Designing a three-helix minibinder against a bacterial heme oxygenase

The target is a biliverdin-producing heme oxygenase from Alphaproteobacteria, a member of the enzyme family that breaks open heme to give biliverdin. The chain modelled here may be only one domain of the full protein.

Target sequence: MHRHSGLARLAAGVIGRDEYTRLLARSYGFYAMAEPLVGLSGKQSDCLVQDLADLGLTAAAISALPRCQPLQIGGERAARVGARYVLIGASLGGKVMAKAVAARHGAGVFPVRFLARLGENDWKTFAADLEAELPDINSRTQAAAAAKVTFAAYEDWMTWDE

The binder is a minibinder of 87 residues, and the rounds began from this design.

Starting binder sequence: SETSKEFMDLIKKFKKYLKKVKKLKKKIDDDDDDDDDDEEEDYLKSQLVSTYNYLANAFIIVLLVADDDEKEELKKEFEEVEKEFNN

Modelled complex:
Amino acid sequence: MHRHSGLARLAAGVIGRDEYTRLLARSYGFYAMAEPLVGLSGKQSDCLVQDLADLGLTAAAISALPRCQPLQIGGERAARVGARYVLIGASLGGKVMAKAVAARHGAGVFPVRFLARLGENDWKTFAADLEAELPDINSRTQAAAAAKVTFAAYEDWMTWDE
Amino acid sequence: SETSKEFMDLIKKFKKYLKKVKKLKKKIDDDDDDDDDDEEEDYLKSQLVSTYNYLANAFIIVLLVADDDEKEELKKEFEEVEKEFNN
Repeated sequence: MHRHSGLARLAAGVIGRDEYTRLLARSYGFYAMAEPLVGLSGKQSDCLVQDLADLGLTAAAISALPRCQPLQIGGERAARVGARYVLIGASLGGKVMAKAVAARHGAGVFPVRFLARLGENDWKTFAADLEAELPDINSRTQAAAAAKVTFAAYEDWMTWDE
Repeated sequence: SETSKEFMDLIKKFKKYLKKVKKLKKKIDDDDDDDDDDEEEDYLKSQLVSTYNYLANAFIIVLLVADDDEKEELKKEFEEVEKEFNN
């Protein structure tokens, strides 16, 4: 259950500019925290910085945005892989949302670098890479547990009280 | 165990949402009224995209812990849905 209907309005493409800005600002707090912990380059959080700047935030305002508490995942390689693939996989839904926003508001009206950050890579490449990294059931179980924790942390962070 | 049951419940929910996406897409394709139905169409589209987003996010659990035969079946079903959204 979302305390803010922002995710639902984003999904329909009807989200307003101010609400979209707040949603991206909140998302930055999660991705800026999580990317270093899981070995990503920061490409997703860099997209958020560019989008927020286009929406009118100064560099100082962006750097002052609230950050999510660190993910509570284990230090094992399998746990880091599981959490990493949650961050990568979230972009599958983001591309669909970017299309919805463009269809409703017009192409280029809202900055969508973050939503559309996964290029033409498909789910098959995603699946093959994940399966190759974790060949045994014990490592896959550890990764799945970390993935669940990562989803829960994201869902909790994105259902904030204003 | 409790962890194994939780993963099975997540896979069960994934299967439920695969059916939901198919039903929502069909309902939207059949609906072309304009007036007061614009709010209903927005709601249905919101539900469709939100359900797809859940599927895309939960797909990792399927890849990691579903049995091999079930995983291959669910990958095929997810591919059908993904083509609807990305092509």

The site on the target is built mostly from helices. Much of it is oily: A8, A11 and A12 near the start of the chain, then Y85, V86, L92 and V96, then W123, F126, A127 and L130, and finally A143, A144, A147 and F151. Charged residues are scattered among these, notably K124, E131, R140 and K148. The binder laid its second helix across the oily ground, with I60, L63 and L64 at the center. Its first helix offered E6, F7 and L10 to the area around A144 and K148, and its third helix ran past W123 and E131. Every structure below, and every gain, loss or null result, was computed and not measured. In each round, one or more mutations were made to the incumbent, the best design so far, and the result was compared with it.

Round 1 combined D42E+A56S+I60R, all on the binder's second helix. The model suggested that the three mutations left affinity for the target far lower than before, so the starting design stayed the incumbent. In that design D42 formed a salt bridge with the target's R104, A56 touched L92, and I60 sat among Y85, V86, L130, A147 and F151. With the mutations, the model could not place the binder dependably, so no new contacts can be read. A likely reason is that arginine brought a positive charge into the oily surroundings of I60, though the round did not separate it from its two companions.

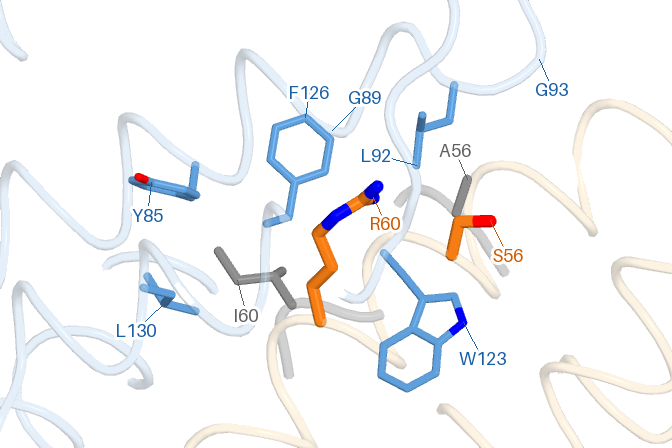
Close-up of I60R and A56S, with target residues Y85, G89, L92, G93, W123, F126 and L130; the old side chains are gray, the new ones orange and the target's residues blue. Only one of the repeated predictions is pictured each time, with dashes for its possible hydrogen bonds; the text follows the consensus of the predictions, so the two can differ.

Round 2 combined S50D+F59W on helix 2 with E79F on helix 3. A binder carrying all three was predicted to lose a great deal of affinity for the target, and the incumbent was kept. S50 had only grazed the target's A11, and D50 held no lasting contact. W59 still lay against W123, as F59 had. E79 had paired its negative charge with K124 while also resting on W123; F79 kept the tryptophan and gave up the charge pair. Contacts from I60 to F151 and from I61 to A144 disappeared too. Losing the salt bridge probably hurt, but the drop belongs to the trio as a whole.

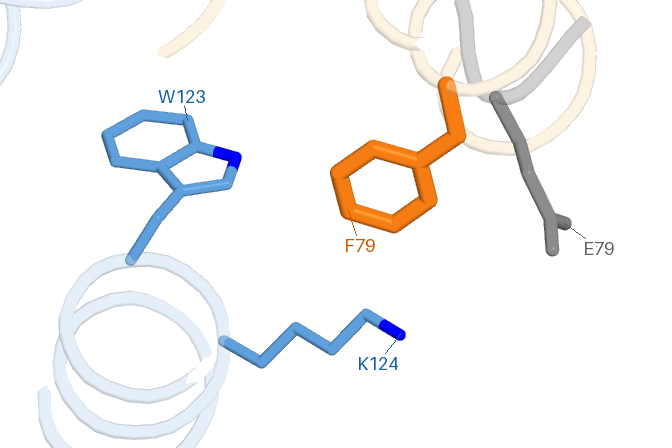
Close-up of E79F, with target residues W123 and K124.

Round 3 made a single mutation, F85L, near the end of helix 3. The F85L variant looked like a better binder than the incumbent, by prediction, and it became the new incumbent. F85 had rested on the target's V96. L85 did the same, and its backbone gained a hydrogen bond to K99, while E79 lost its packing against K124. Leucine is smaller than phenylalanine but still oily, which plausibly suits a neighbor like valine. The contacts changed only modestly, so they do not fully account for the gain.

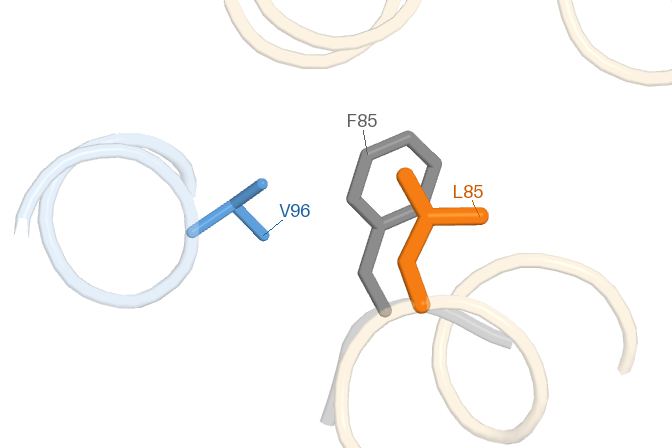
Close-up of F85L, with target residue V96.

Round 4 combined V49I+L64V+V65F, all on helix 2. Adding them to the binder was expected to make binding much weaker, and the F85L design stayed in place. I49 kept the contacts of V49 with A11 and V96 and added M97. F65 settled against A144, where V65 had made only light contact with R140, T141 and A144. The clear loss was at position 64: L64 had covered L130, R140, A143 and A144, whereas V64 kept only R140. Valine is shorter than leucine, and that may be why it covered less, but the three mutations were not tested apart.

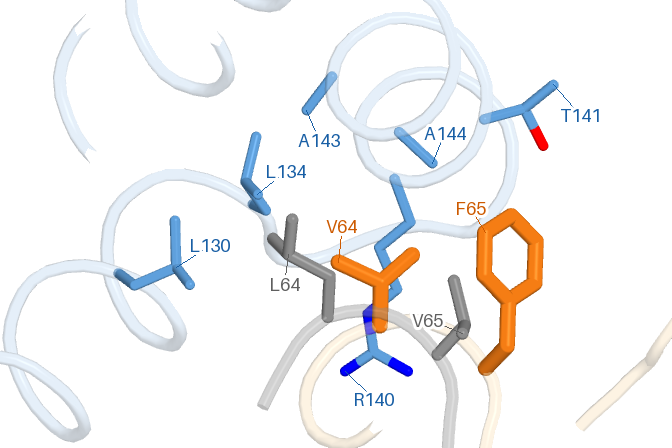
Close-up of L64V and V65F, with target residues L130, L134, R140, T141, A143 and A144.

Round 5 made one mutation, E82Y, on helix 3. Relative to the incumbent, E82Y was predicted to make the interaction with the target neither stronger nor weaker, and it was not carried forward. E82 had rested against W123, and Y82 did likewise. Elsewhere, the side chain of Y52 gained a hydrogen bond to the backbone of L92, and F59 reached F126. The contacts do not explain why these additions brought no predicted benefit.

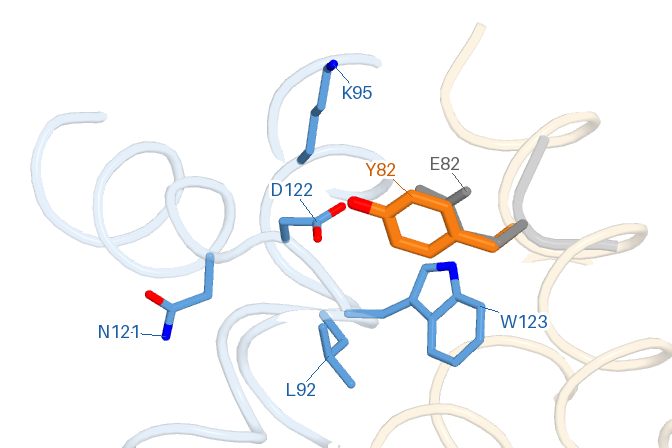
Close-up of E82Y, with target residues L92, K95, N121, D122 and W123.

Round 6 combined S46K+F59L on helix 2 with L85K on helix 3. The model suggested that this set left affinity for the target far lower than before, and the incumbent did not change. K46 still touched A12, as S46 had. K85 kept V96 and placed a side-chain hydrogen bond on the backbone of L92, but the backbone bond from position 85 to K99 was gone. At position 59, F59 had lain against W123, while L59 only brushed F126. Replacing an aromatic ring with leucine probably cost contact with the tryptophan, although the other two mutations may share the blame.

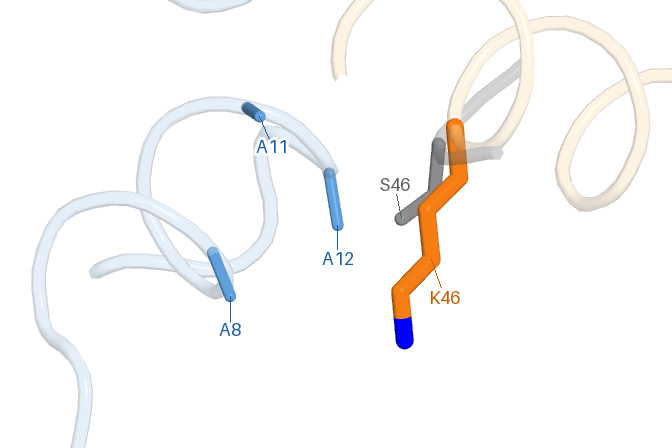
Close-up of S46K, with target residues A8, A11 and A12.

Round 7 combined S46G+S50L on helix 2 with E82Y on helix 3. A binder carrying the three was predicted to gain affinity for the target, and this design, which also kept F85L, became the incumbent. G46 made only slight contact with A11 and A12, less than S46 had. L50 replaced a serine that had hardly met the target and now lay against R3, L7, A8 and A11. Y82 touched D122 as well as W123, and Y54 newly reached R3 and L7. An oily leucine would be expected to suit L7, A8 and A11. E82Y had made no predicted difference alone, but nothing here separates S46G from S50L, or rules out that the mutations helped one another.

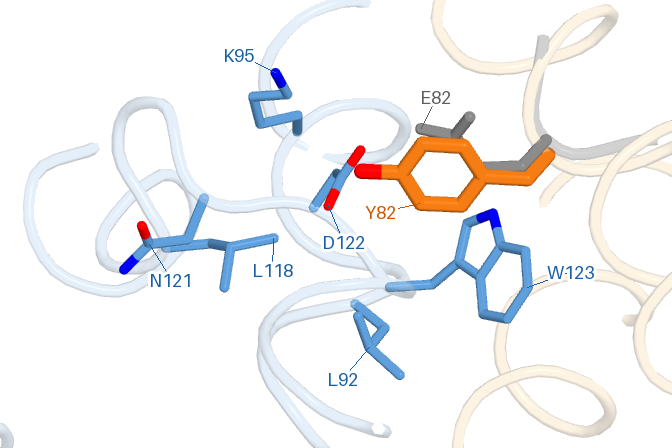
Close-up of E82Y, with target residues L92, K95, L118, N121, D122 and W123.

Round 8 made one mutation, V65I, on helix 2. By prediction, the V65I variant looked like neither a better nor a worse binder than the incumbent, which was retained. V65 had only light contact with R140 and A144, and I65 had only light contact with A144. Y54 also lost its contact with R3. Both side chains are oily and similar in size, so a small effect at the margin of the interface is unsurprising.

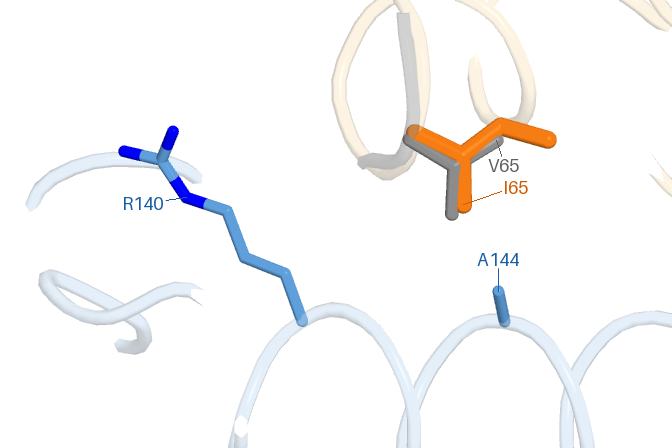
Close-up of V65I, with target residues R140 and A144.

Round 9 made one mutation, Y82F, on helix 3. Adding it to the binder was expected to make binding no different, and Y82 was kept. F82 rested on D122 and W123 just as Y82 had. The two residues differ only by a hydroxyl group, which therefore seems to add little here.

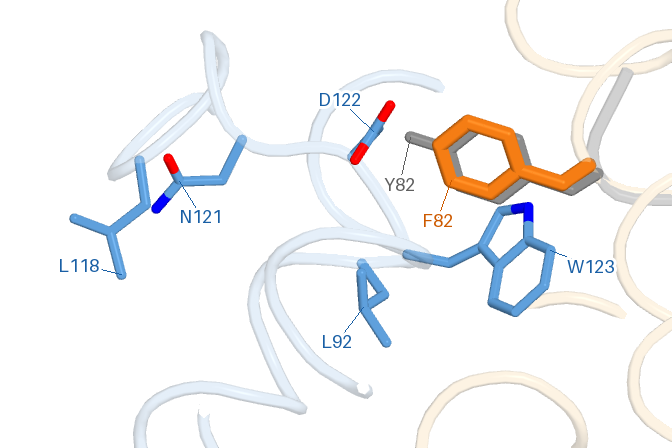
Close-up of Y82F, with target residues L92, L118, N121, D122 and W123.

Round 10 made one mutation, Q47T, on helix 2. Relative to the incumbent, Q47T was predicted to make the interaction neither stronger nor weaker, and it was not adopted. Neither Q47 nor T47 had a lasting contact with the target. Other contacts did move: E6 lost its salt bridge with K148, F7 let go of A144 and L10 of K148, while D42 met V14, I60 met F126 and I61 met A144. A position that does not touch the target would be expected to tolerate such a swap.

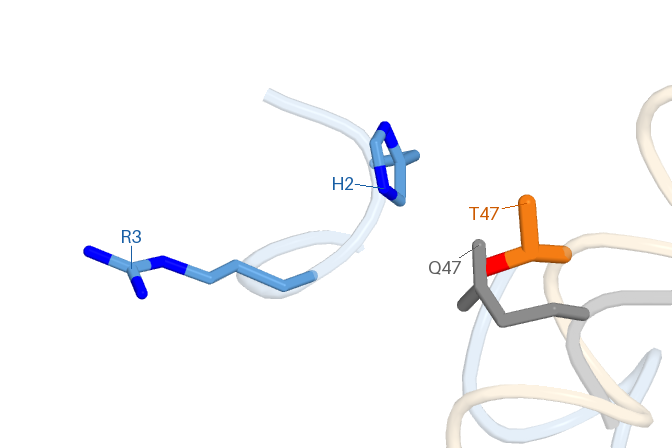
Close-up of Q47T, with target residues H2 and R3.

Round 11 made one mutation, L64D, on helix 2. The model suggested that L64D left affinity for the target far lower than before, and the incumbent held its place. L64 had covered L130, R140, A143 and A144. D64 instead made a hydrogen bond to T141 and touched T141 and A144. The first helix lost the same contacts with A144 and K148 as in the Q47T round, where no loss of affinity was predicted, so those changes alone are a poor explanation. More likely, a charged aspartate was a bad exchange for leucine's oily contact with L130 and A143.

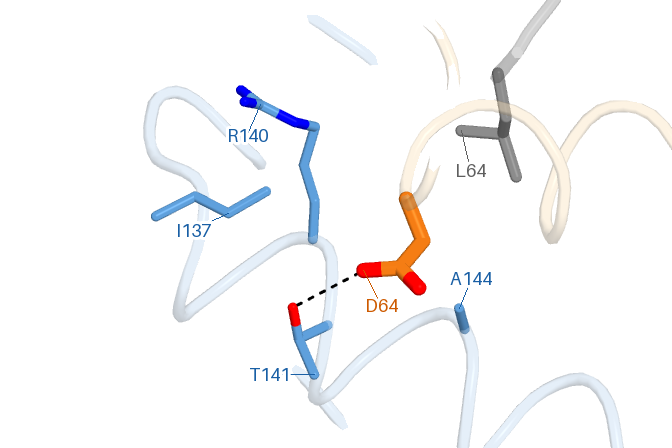
Close-up of L64D, with the old binder laid onto the new pose and target residues I137, R140, T141 and A144.

Round 12 combined V49F+A56V+L63I, all on helix 2. With these three in place, affinity for the target was predicted to hold steady, and the incumbent was kept. F49 stayed on A11 and V96 but exchanged M97 for A100. V56 remained on L92, and I63 kept F126, A127 and L130 while adding E131. D42 regained a salt bridge with R104, but L50 lost A11, and Y54 lost both R3 and L7. All three mutations replaced one oily side chain with another, which may be why the set was tolerated, although opposing effects could also have cancelled.

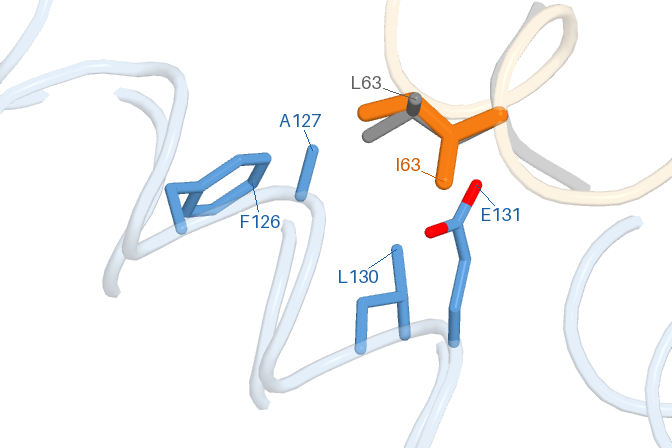
Close-up of L63I, with target residues F126, A127, L130 and E131.

Round 13 combined F59W+I61W+V65D, again on helix 2. The variant looked like a far worse binder than the incumbent, by prediction, and was dropped. W59 touched Y85 and W123, where F59 had touched W123 and F126. I61 had only skimmed A144 and A147, while W61 lay against K148 and F151. D65 had no lasting contact. The whole binder also shifted on the target, so the loss cannot be assigned to one residue. The added bulk of two tryptophans may have contributed to the shift.

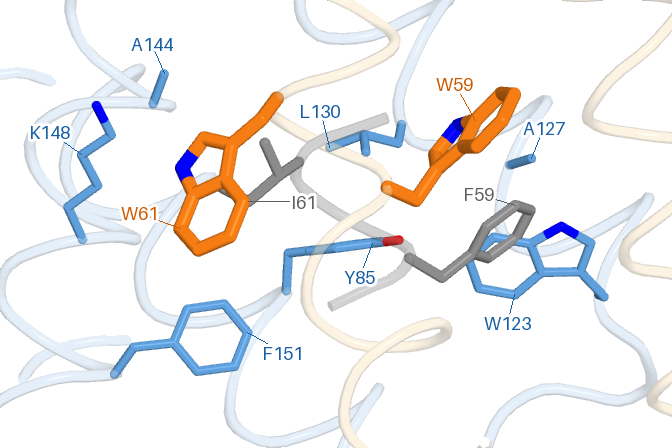
Close-up of F59W and I61W, with target residues Y85, W123, A127, L130, A144, K148 and F151.

Round 14 made one mutation, E6D, on helix 1. Adding it to the binder was expected to make binding no different, and E6 stayed. Both E6 and D6 formed a salt bridge with K148, and D6 also packed against it. Contacts from Y54 to R3 and from the backbone of N87 to K99 were lost. Keeping the negative charge opposite the lysine probably explains the tolerance.

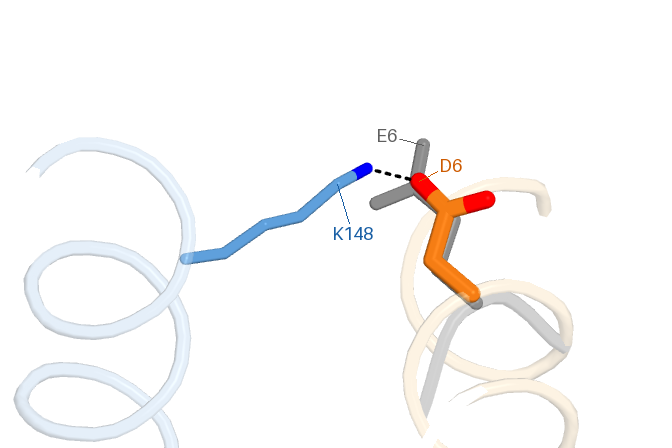
Close-up of E6D, with target residue K148.

Round 15 made one mutation, L85W, on helix 3. Relative to the incumbent, L85W was predicted to make the interaction with the target weaker, and L85 was retained. In this incumbent L85 only lightly touched V96 and K99, whereas W85 packed against G93 and V96. F59 lost F126, Y54 lost L7, and the backbone of N87 lost its hydrogen bond to K99. More contact at the mutated position did not mean a better prediction. Tryptophan's bulk is a plausible cause, in keeping with the earlier gain from phenylalanine to leucine.

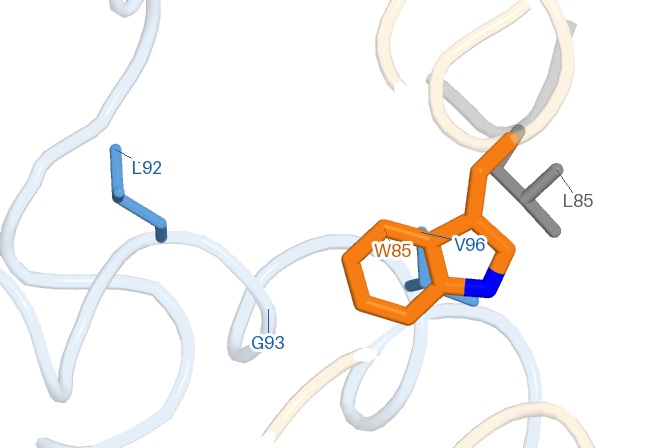
Close-up of L85W, with target residues L92, G93 and V96.

Round 16 made one mutation, Y82V, on helix 3. The model suggested that Y82V left affinity for the target lower than before, and Y82 was kept. Y82 had touched D122 and W123, while V82 touched only W123. Y54 lost R3 and L7, and A56 moved from L92 to W123. Valine is smaller than tyrosine and has no ring to set against the tryptophan, which may explain the decline.

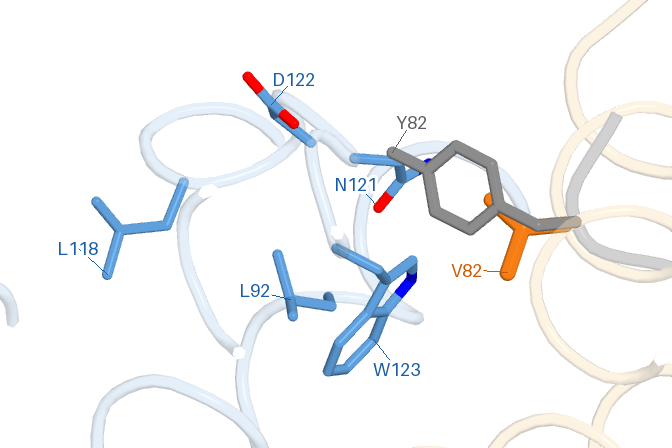
Close-up of Y82V, with target residues L92, L118, N121, D122 and W123.

The best design overall was therefore the one from round 7, which carries S46G+S50L+E82Y+F85L relative to the start and is predicted to bind far better than it.

Final binder sequence: SETSKEFMDLIKKFKKYLKKVKKLKKKIDDDDDDDDDDEEEDYLKGQLVLTYNYLANAFIIVLLVADDDEKEELKKEFEEVYKELNN

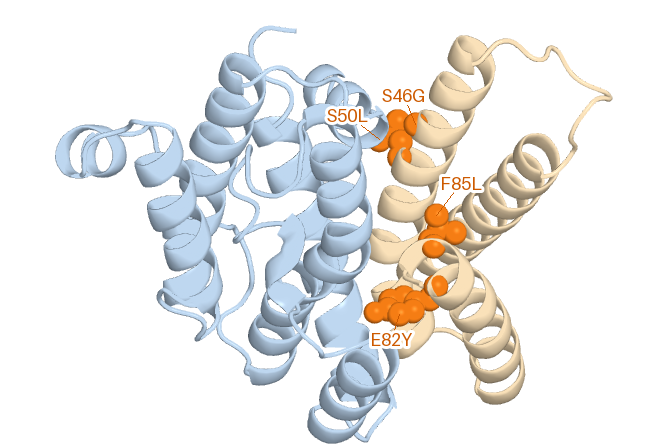
The whole final complex, with the target in pale blue, the binder in pale orange and the side chains that differ from the start shown as orange spheres.

What do the predictions favor against this target? First, an oily second helix. Position 64 gives the clearest lesson: leucine suits L130, A143 and A144, and aspartate alone brought a large predicted loss. I60 sits in similar surroundings and probably also needs an oily side chain, though arginine was tried there only in company. Positions 49, 56 and 63 accepted other oily side chains when changed together. Leucine at 50 is favored near L7, A8 and A11, but it arrived with S46G and E82Y, so its own share is unknown.

Around W123, phenylalanine at 59 appears to be a sound choice, since sets containing tryptophan or leucine there fared far worse, though never as single changes. At 82, tyrosine and phenylalanine were equivalent and valine was worse. Glutamate had matched tyrosine there in an earlier incumbent, so the case for an aromatic residue rests on the later design. At 85, leucine was preferred to both phenylalanine and tryptophan, which argues for a modest oily side chain beside V96.

Charge belongs where it has a partner. An acid at 6 faces K148, and glutamate or aspartate served equally. E79 pairs with K124, and K71 and K75 pair with E131; the two lysines were never tested, and E79 was changed only within a set. What to avoid is a charge placed among oily residues, or extra bulk where a smaller side chain already fits. Positions 47 and 65, at the margin, offered little to gain from the gentle swaps tried. Finally, contacts should not simply be tallied: several rounds gained some without any predicted improvement.